# A nanobody against a DUF1937 family protein

A tryptophan on one of the target's helices was the landmark of this site, with a second tryptophan and an aspartate in a nearby loop. The target was a DUF1937 family protein from Paracoccaceae, possibly a single domain of it, and the binder was a 117-residue nanobody.

Target sequence: PERVAKHAAGLVYVSAPYLEKVQIRGAWRFERSVGCSTEASRERLRLAACGVTTVCPAVDMAEMAHARAALHREDEAPDPLDAAYWRAWSNPLLSAARLIAVPAIPGWDSCALVWRDLRFALTYNLPVHVYGGLE

Starting nanobody: QVQLQESGGGLVQPGGSLRLSCAASGFTISLNMLRWYRQAPGEEREFVAFIIGNGASTNYADSVKGRFTISRDNGKNTLYLQMNSLKPEDTAVYFCVALFGPTTRSWGQGTQVTVSS

A model of the two together, with the target as the first chain:
């Protein structure tokens, strides 16, 4: 977190794993979604403790998926596992980012949406910092 | 075809230094994540260090932090690991690895580093 705080000069986009962690055999699981959102939120709290303001699409996605399930509106809302939808949804946040922070939550480097964010940063020479949990 | 070839290993006394090289072909190292792993006899492979393509983000295992430095030369398409203050515990085969996405990895063949009196 200190390295991110040292370089943060605007909006910090937290890229955390979601899609791969919240399913069993293609079926979305509420309890895994809650766990995933909690993991990402803990890492955001570590950044907040260093004075870093963040956005985190994985947390927003989880909360919308939880609302969808709670309201029984599955046919009227995007599938929580629809990667193409979430790529498009998160594009404005990614485009506004001044730095990509990647908390080293297990599975981070095996997540397709994290790699989408990394590819964007590499293409446009946006700073990327992997932090936390590497011990 | 993607290939990674490690070199620079050898025998060194405790406290010594070595620089490992990993020559890459078939892809551009600046656009990908690159890692060093090591494996001692009878042990599982252990993460050592990584660098993500733009050079601004590096990370190290706690056991090597402050002693090892990962770097790259984009012009030579080559990854390096500078190992200083070597200890007998650093004895292992060292591998470089390129990560191209969530599931796609390419491994080098490895180079032996032996630290002994």
């Amino acid at each position: 977190p200190e390295r991110v705080a040292k370089h943060a000069a605007g909006l910090v986009y937290v890229s955390a794993p979601y899609l791969e962690k919240v399913q069993i055999r293609g079926a979305w699981r509420f309890e895994r979604s809650v766990g995933c959102s909690t993991e990402a939120s803990r890492e955001r709290l570590r950044l907040a403790a260093c004075g870093v303001t963040t956005v985190c699409p994985a947390v927003d996605m989880a909360e919308m998926a939880h609302a969808r399930a709670a309201l029984h509106r599955e046919d009227e809302a995007p599938d929580p596992l629809d990667a193409a939808y979430w790529r498009a949804w998160s594009n404005p946040l990614l485009s506004a980012a001044r730095l990509i922070a990647v908390p080293a939550i297990p599975g981070w480097d095996s997540c397709a949406l994290v790699w989408r964010d990394l590819r964007f940063a590499l293409t446009y020479n946006l700073p990327v910092h992997v932090y936390g949990g590497l011990e | 075809q993607v290939q990674l070839q490690e070199s620079g290993g050898g025998l060194v006394q405790p406290g010594g230094s070595l620089r490992l090289s990993c020559a890459a072909s078939g892809f551009t190292i600046s656009l990908n994540m690159l890692r060093w792993y090591r494996q001692a006899p009878g042990e599982e492979r252990e993460f050592v260090a990584f660098i993500i393509g733009n050079g601004a983000s590096t990370n190290y295992a706690d056991s090597v932090k402050g002693r090892f430095t990962i770097s790259r030369d984009n012009g030579k398409n080559t990854l390096y690991l500078q190992m200083n203050s070597l200890k007998p515990e650093d004895t292992a085969v060292y591998f470089c690895v390129a990560l191209f996405g969530p599931t796609t990895r390419s491994w080098g063949q490895g180079t032996q580093v032996t630290v002994s009196s």

All structures and changes in binding came from a computer model's assessment of predicted interfaces, and none was measured. Numbering runs sequentially along each chain, without an antibody scheme. Mutations were always in the nanobody, and each design was built on and compared with the reference, the best design up to then.

## 1. F50Y

Phe50 in CDR2 rested against the target's Trp108 and Val130. With tyrosine there, the design was predicted to bind worse. The ring kept both partners and added a hydrogen bond to the backbone of target Gly132, which perhaps did not repay the cost of taking a hydroxyl out of water.

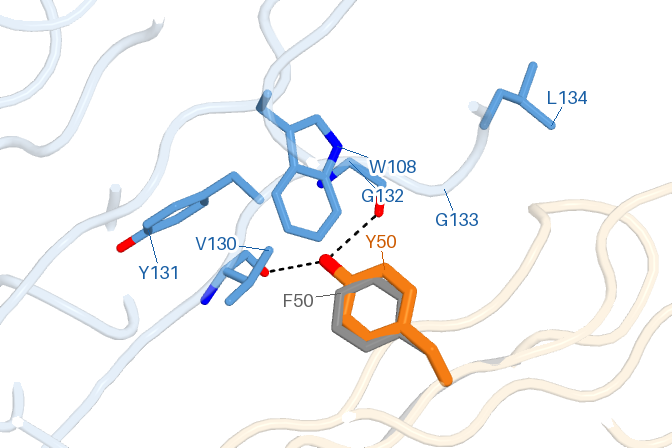
F50Y near target Trp108, Val130 and Gly132, with the old side chain gray, the new one orange and the target's residues blue. These views use one predicted model apiece and draw its polar contacts as dashes; the text counts only contacts that most of the models share.

## 2. G101N/P102S

In CDR3, Gly101 grazed the target's Asp109, Trp115 and Arg119, while Pro102 lay against its Ser110, Cys111, Ala112 and Trp115. This design was expected to be a much weaker binder, and the model could not place it reliably. Glycine and proline both shape loops, so either loss could have distorted CDR3.

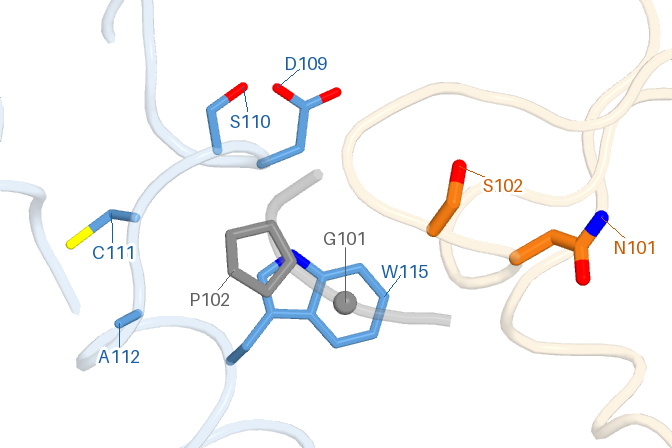
G101N/P102S laid onto the reference pose, beside target residues Asp109 to Ala112 and Trp115.

## 3. I52L

Ile52 in CDR2 touched the target's helical Leu118. Its isomer was less likely to bind, by the model. Leu52 met target Val128 instead, and the nanobody's Ser57 and Thr58 lost hydrogen bonds to target Val128 and Arg3, respectively. Moving the side chain's branch point may have nudged CDR2 out of position.

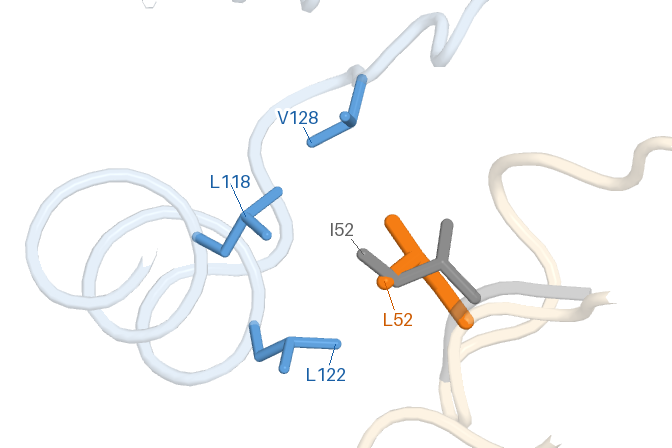
I52L with target Leu118, Leu122 and Val128.

## 4. S57W

Ser57 in CDR2 hydrogen-bonded to the backbone of a target strand at Val128 and Val130. Tryptophan was predicted to bind worse. It covered the target's Arg3, His129 and Val130 and kept the Val130 bond, but the Val128 bond vanished, as did the one from nanobody Thr58 to target Arg3. The added surface apparently did not make up for them.

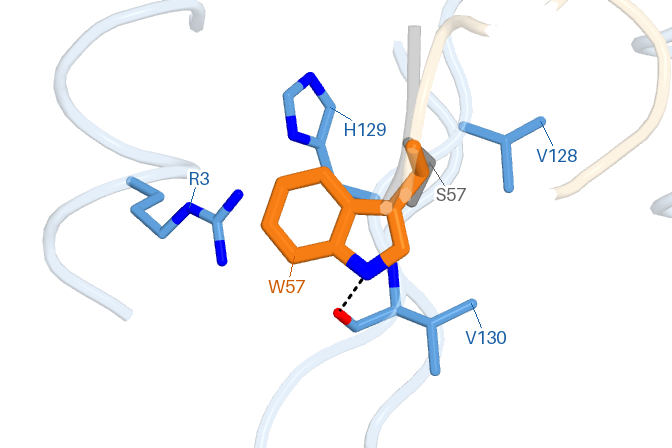
S57W with target Arg3, Val128, His129 and Val130.

## 5. G101Y

Gly101 only brushed the target's Asp109, Trp115 and Arg119. Tyrosine made the nanobody far less likely to bind, by the model, and no dependable complex emerged. With Pro102 intact this time, the result suggested that position 101 needed glycine's small size or backbone freedom.

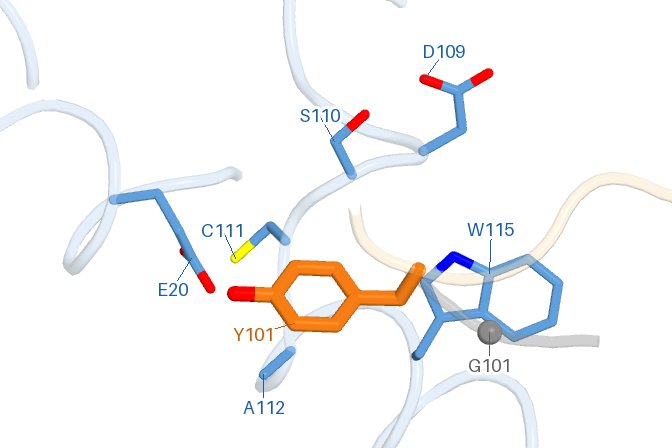
G101Y laid onto the reference pose, near target Asp109, Ser110 and Trp115.

## 6. I52P

This mutation again replaced Ile52, the partner of target Leu118. The design was predicted to bind much worse, and its placement was uncertain. Proline restricts the backbone and removes its amide hydrogen, which probably disturbed CDR2.

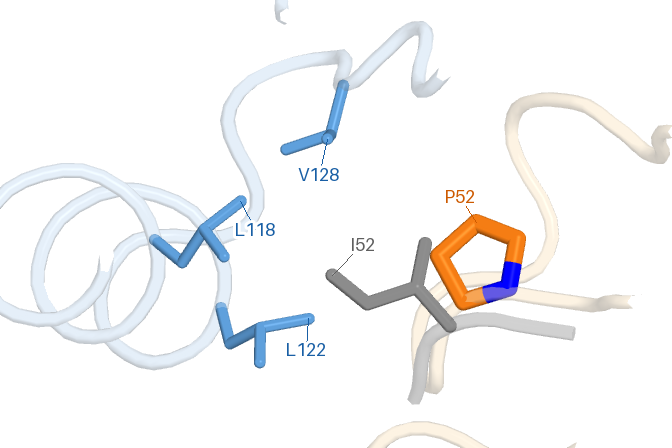
I52P with target Leu118, Leu122 and Val128.

## 7. M33W/S57W

Met33 in CDR1 contacted both target tryptophans, Trp108 and Trp115, and Ser57 held the target's strand. The pair was expected to be a far weaker binder, with no convincing docked structure. S57W alone had cost less, so a bulky ring at position 33 probably added crowding, though M33W was never tried separately.

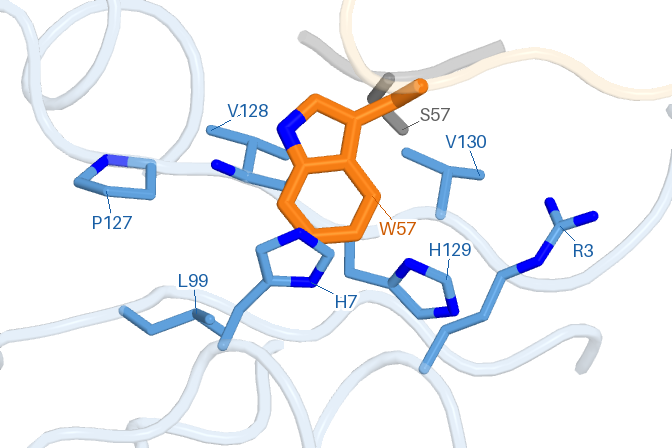
The S57W mutation with target Arg3 and Pro127 to Val130.

## 8. P102R/R105Q

Pro102 sat against the target's Ser110 to Ala112 and Trp115, and Arg105, also in CDR3, bonded to the backbone of target Asp109. Predicted binding was much worse, and the model settled on no reliable orientation. Losing the compact proline ring or the charge near Asp109 could each have contributed.

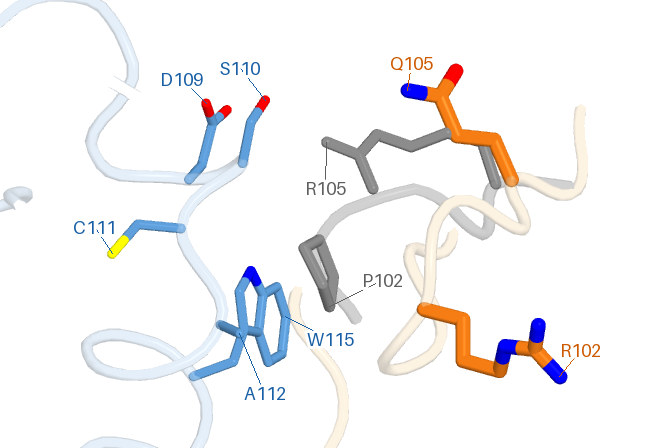
P102R/R105Q laid onto the reference pose, beside target Asp109 to Ala112 and Trp115.

## 9. G53Q

Gly53 in CDR2 made only glancing contact with target Leu122. By the model, the glutamine design was much less likely to bind, and it yielded no trustworthy complex. There may have been no room for a side chain so near the helix, or the loop may have needed glycine to turn.

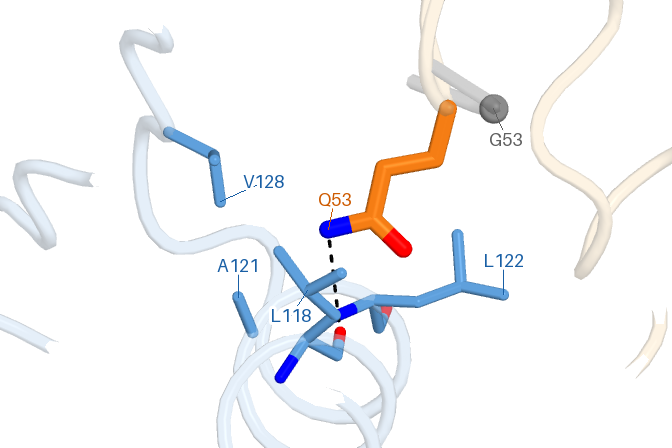
G53Q with target Leu118, Ala121, Leu122 and Val128.

## 10. F100L

Phe100 in CDR3 used its backbone to hydrogen-bond to target Arg119. The leucine design was predicted to bind better and became the reference. That bond survived, while nanobody Leu99 gained contact with target Asp109 and nanobody Arg105 bonded to target Ser110. The benefit seemed indirect, with a smaller side chain perhaps letting CDR3 settle closer.

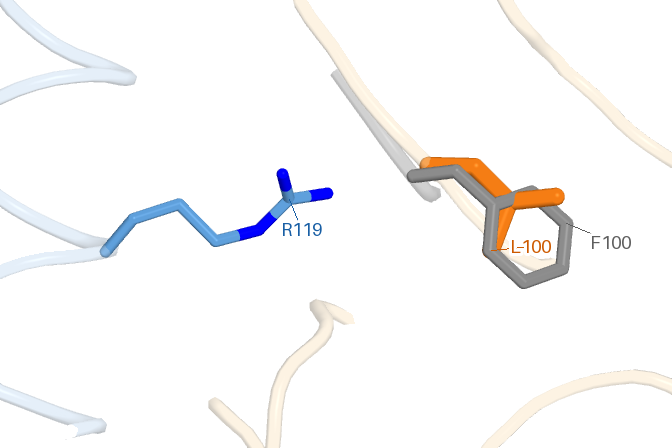
F100L beside target Arg119.

## 11. I52V/R105Y

In the new reference, Ile52 touched target Val128, and Arg105 bonded to target Ser110 and the Asp109 backbone. This design was expected to be a much weaker binder. Val52 reached the target's Leu122, Val128 and Val130, and Tyr105 bonded to Asp109, but the Ser110 bond and nanobody Leu99's contact with Asp109 were lost. Removing a positive charge beside an aspartate was a plausible cause, although the valine could have shared the blame.

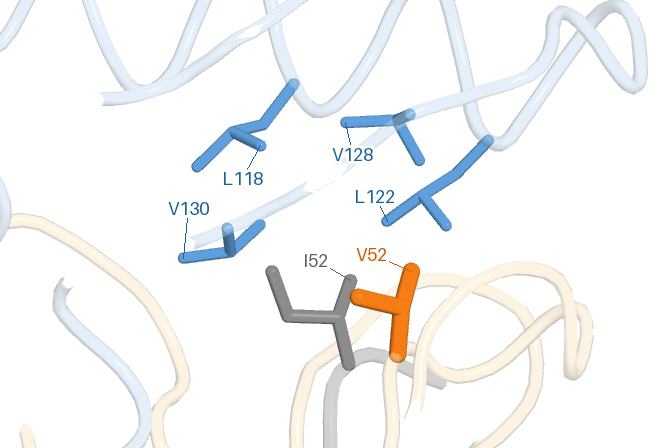
The I52V mutation with target Leu118, Leu122, Val128 and Val130.

## 12. S57L

Ser57 now bonded to the backbone of target Val130. Leucine was predicted to bind far worse, leaving the complex poorly defined. Like tryptophan, it suggested that this strand preferred a small polar neighbor, but the contacts did not explain why leucine fared worse than the larger ring had.

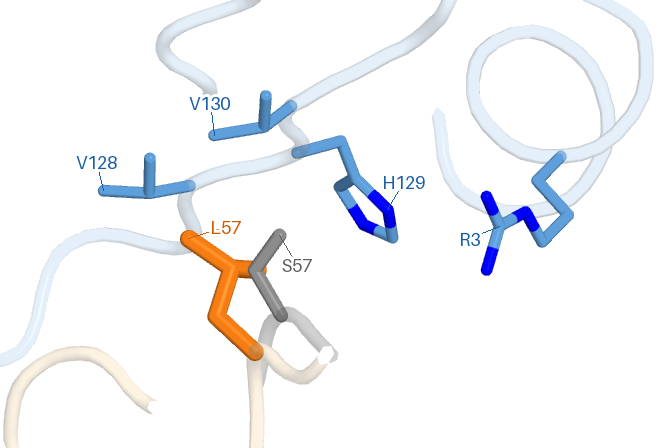
S57L with target Arg3, Val128, His129 and Val130.

## 13. R35N/A56L

Arg35 in CDR1 formed a salt bridge with target Asp109, and the backbone of Ala56 in CDR2 bonded to target Arg3. The model rated this design less likely to bind. Asn35 found no lasting partner, and Leu56 leaned on target Pro127 instead of bonding to Arg3. One greasy contact was probably a poor exchange for two polar ones.

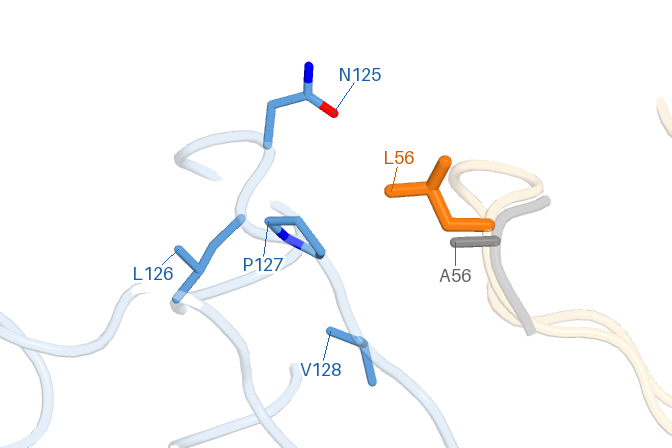
The A56L mutation with target Asn125 to Val128.

## 14. L31Y

Leu31 in CDR1 touched target Leu122 and bonded through its backbone to target Arg119. Tyrosine was expected to be a much weaker binder. The backbone bond remained but the Leu122 contact disappeared, suggesting that the flat ring fitted this helix less well than a branched aliphatic chain.

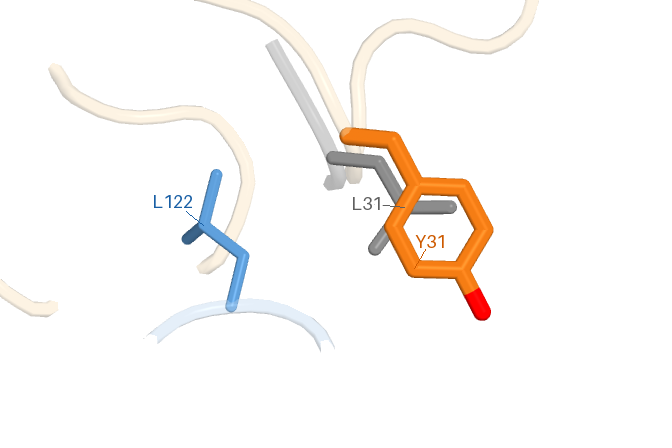
L31Y beside target Leu122.

## 15. M33I/L99S

Met33 lay against the target's Trp108 and Trp115, and Leu99 in CDR3 against its Asp109 and Trp115. The design was predicted to bind better and became the reference. Ile33 kept both tryptophans and Ser99 kept Trp115, while nanobody Arg105 traded its hydrogen bonds for a salt bridge with target Asp109. Isoleucine may have packed more rigidly, or serine may have opened room for that bridge, but neither was tested alone.

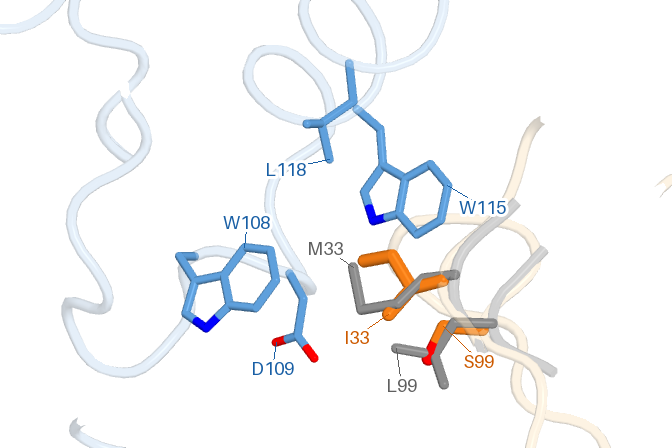
M33I/L99S with target Trp108, Asp109, Trp115 and Leu118.

## 16. I33T/S99R

Ile33 contacted both target tryptophans, and Ser99 touched Trp115. This pair was far less likely to bind, by the model, which found no credible arrangement for it. Threonine may have been too polar for the aromatic patch, or arginine too long for the space.

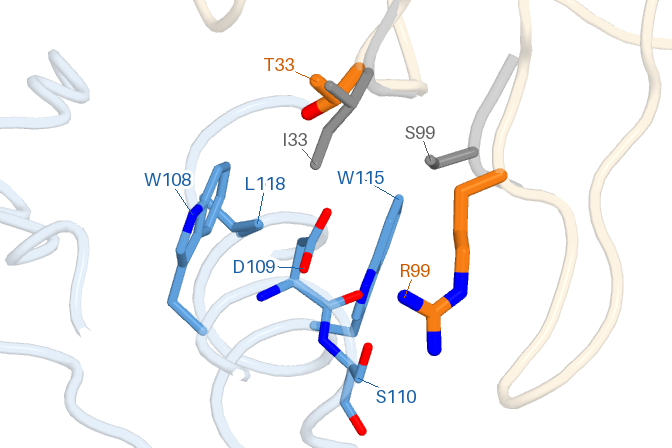
I33T/S99R laid onto the reference pose, with target Trp108, Asp109, Ser110, Trp115 and Leu118.

## The final design and what the target favored

Design 15, carrying M33I/L99S/F100L, was the best overall. It was predicted to bind much better than the starting nanobody, with moderate confidence in the interface.

Final nanobody: QVQLQESGGGLVQPGGSLRLSCAASGFTISLNILRWYRQAPGEEREFVAFIIGNGASTNYADSVKGRFTISRDNGKNTLYLQMNSLKPEDTAVYFCVASLGPTTRSWGQGTQVTVSS

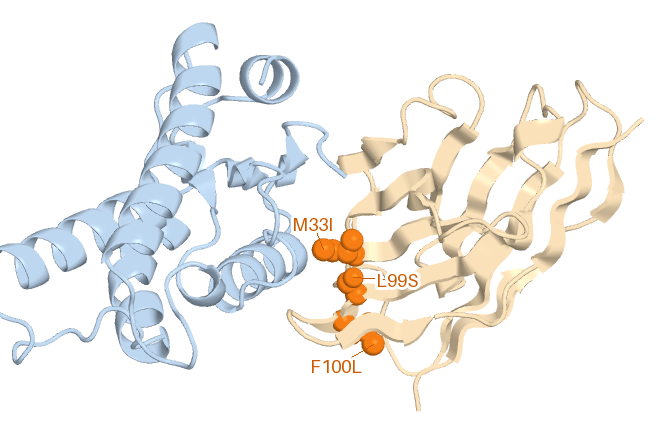
The final complex, with the target pale blue, the nanobody pale orange and the side chains changed from the start as orange spheres.

The predictions favored compact, mostly nonpolar side chains around the target's tryptophans. Nanobody Ile33 touched both, Phe50 and Ile52 met Trp108, and Ser99 and Pro102 met Trp115. Leu31 and Ile52 covered target Leu122, while position 100 did better with leucine than with phenylalanine.

Around that core, the model favored polar partners. Nanobody Arg35 and Arg105 formed salt bridges with the target's Asp109 and Glu135, although each was only ever mutated alongside another residue. Target Arg119 bonded to nanobody Asn32 and the backbones of Leu31 and Leu100, and a small Ser57 suited the target's strand at Val130.

The predictions argued against replacing the nanobody's Gly53 or Gly101, reshaping Ile52, or putting larger side chains at 31, 50 and 57. They also discouraged changing Pro102 or enlarging position 33, though only in paired mutations. Keeping the existing packing and hydrogen bonds generally served better than reaching for new contacts.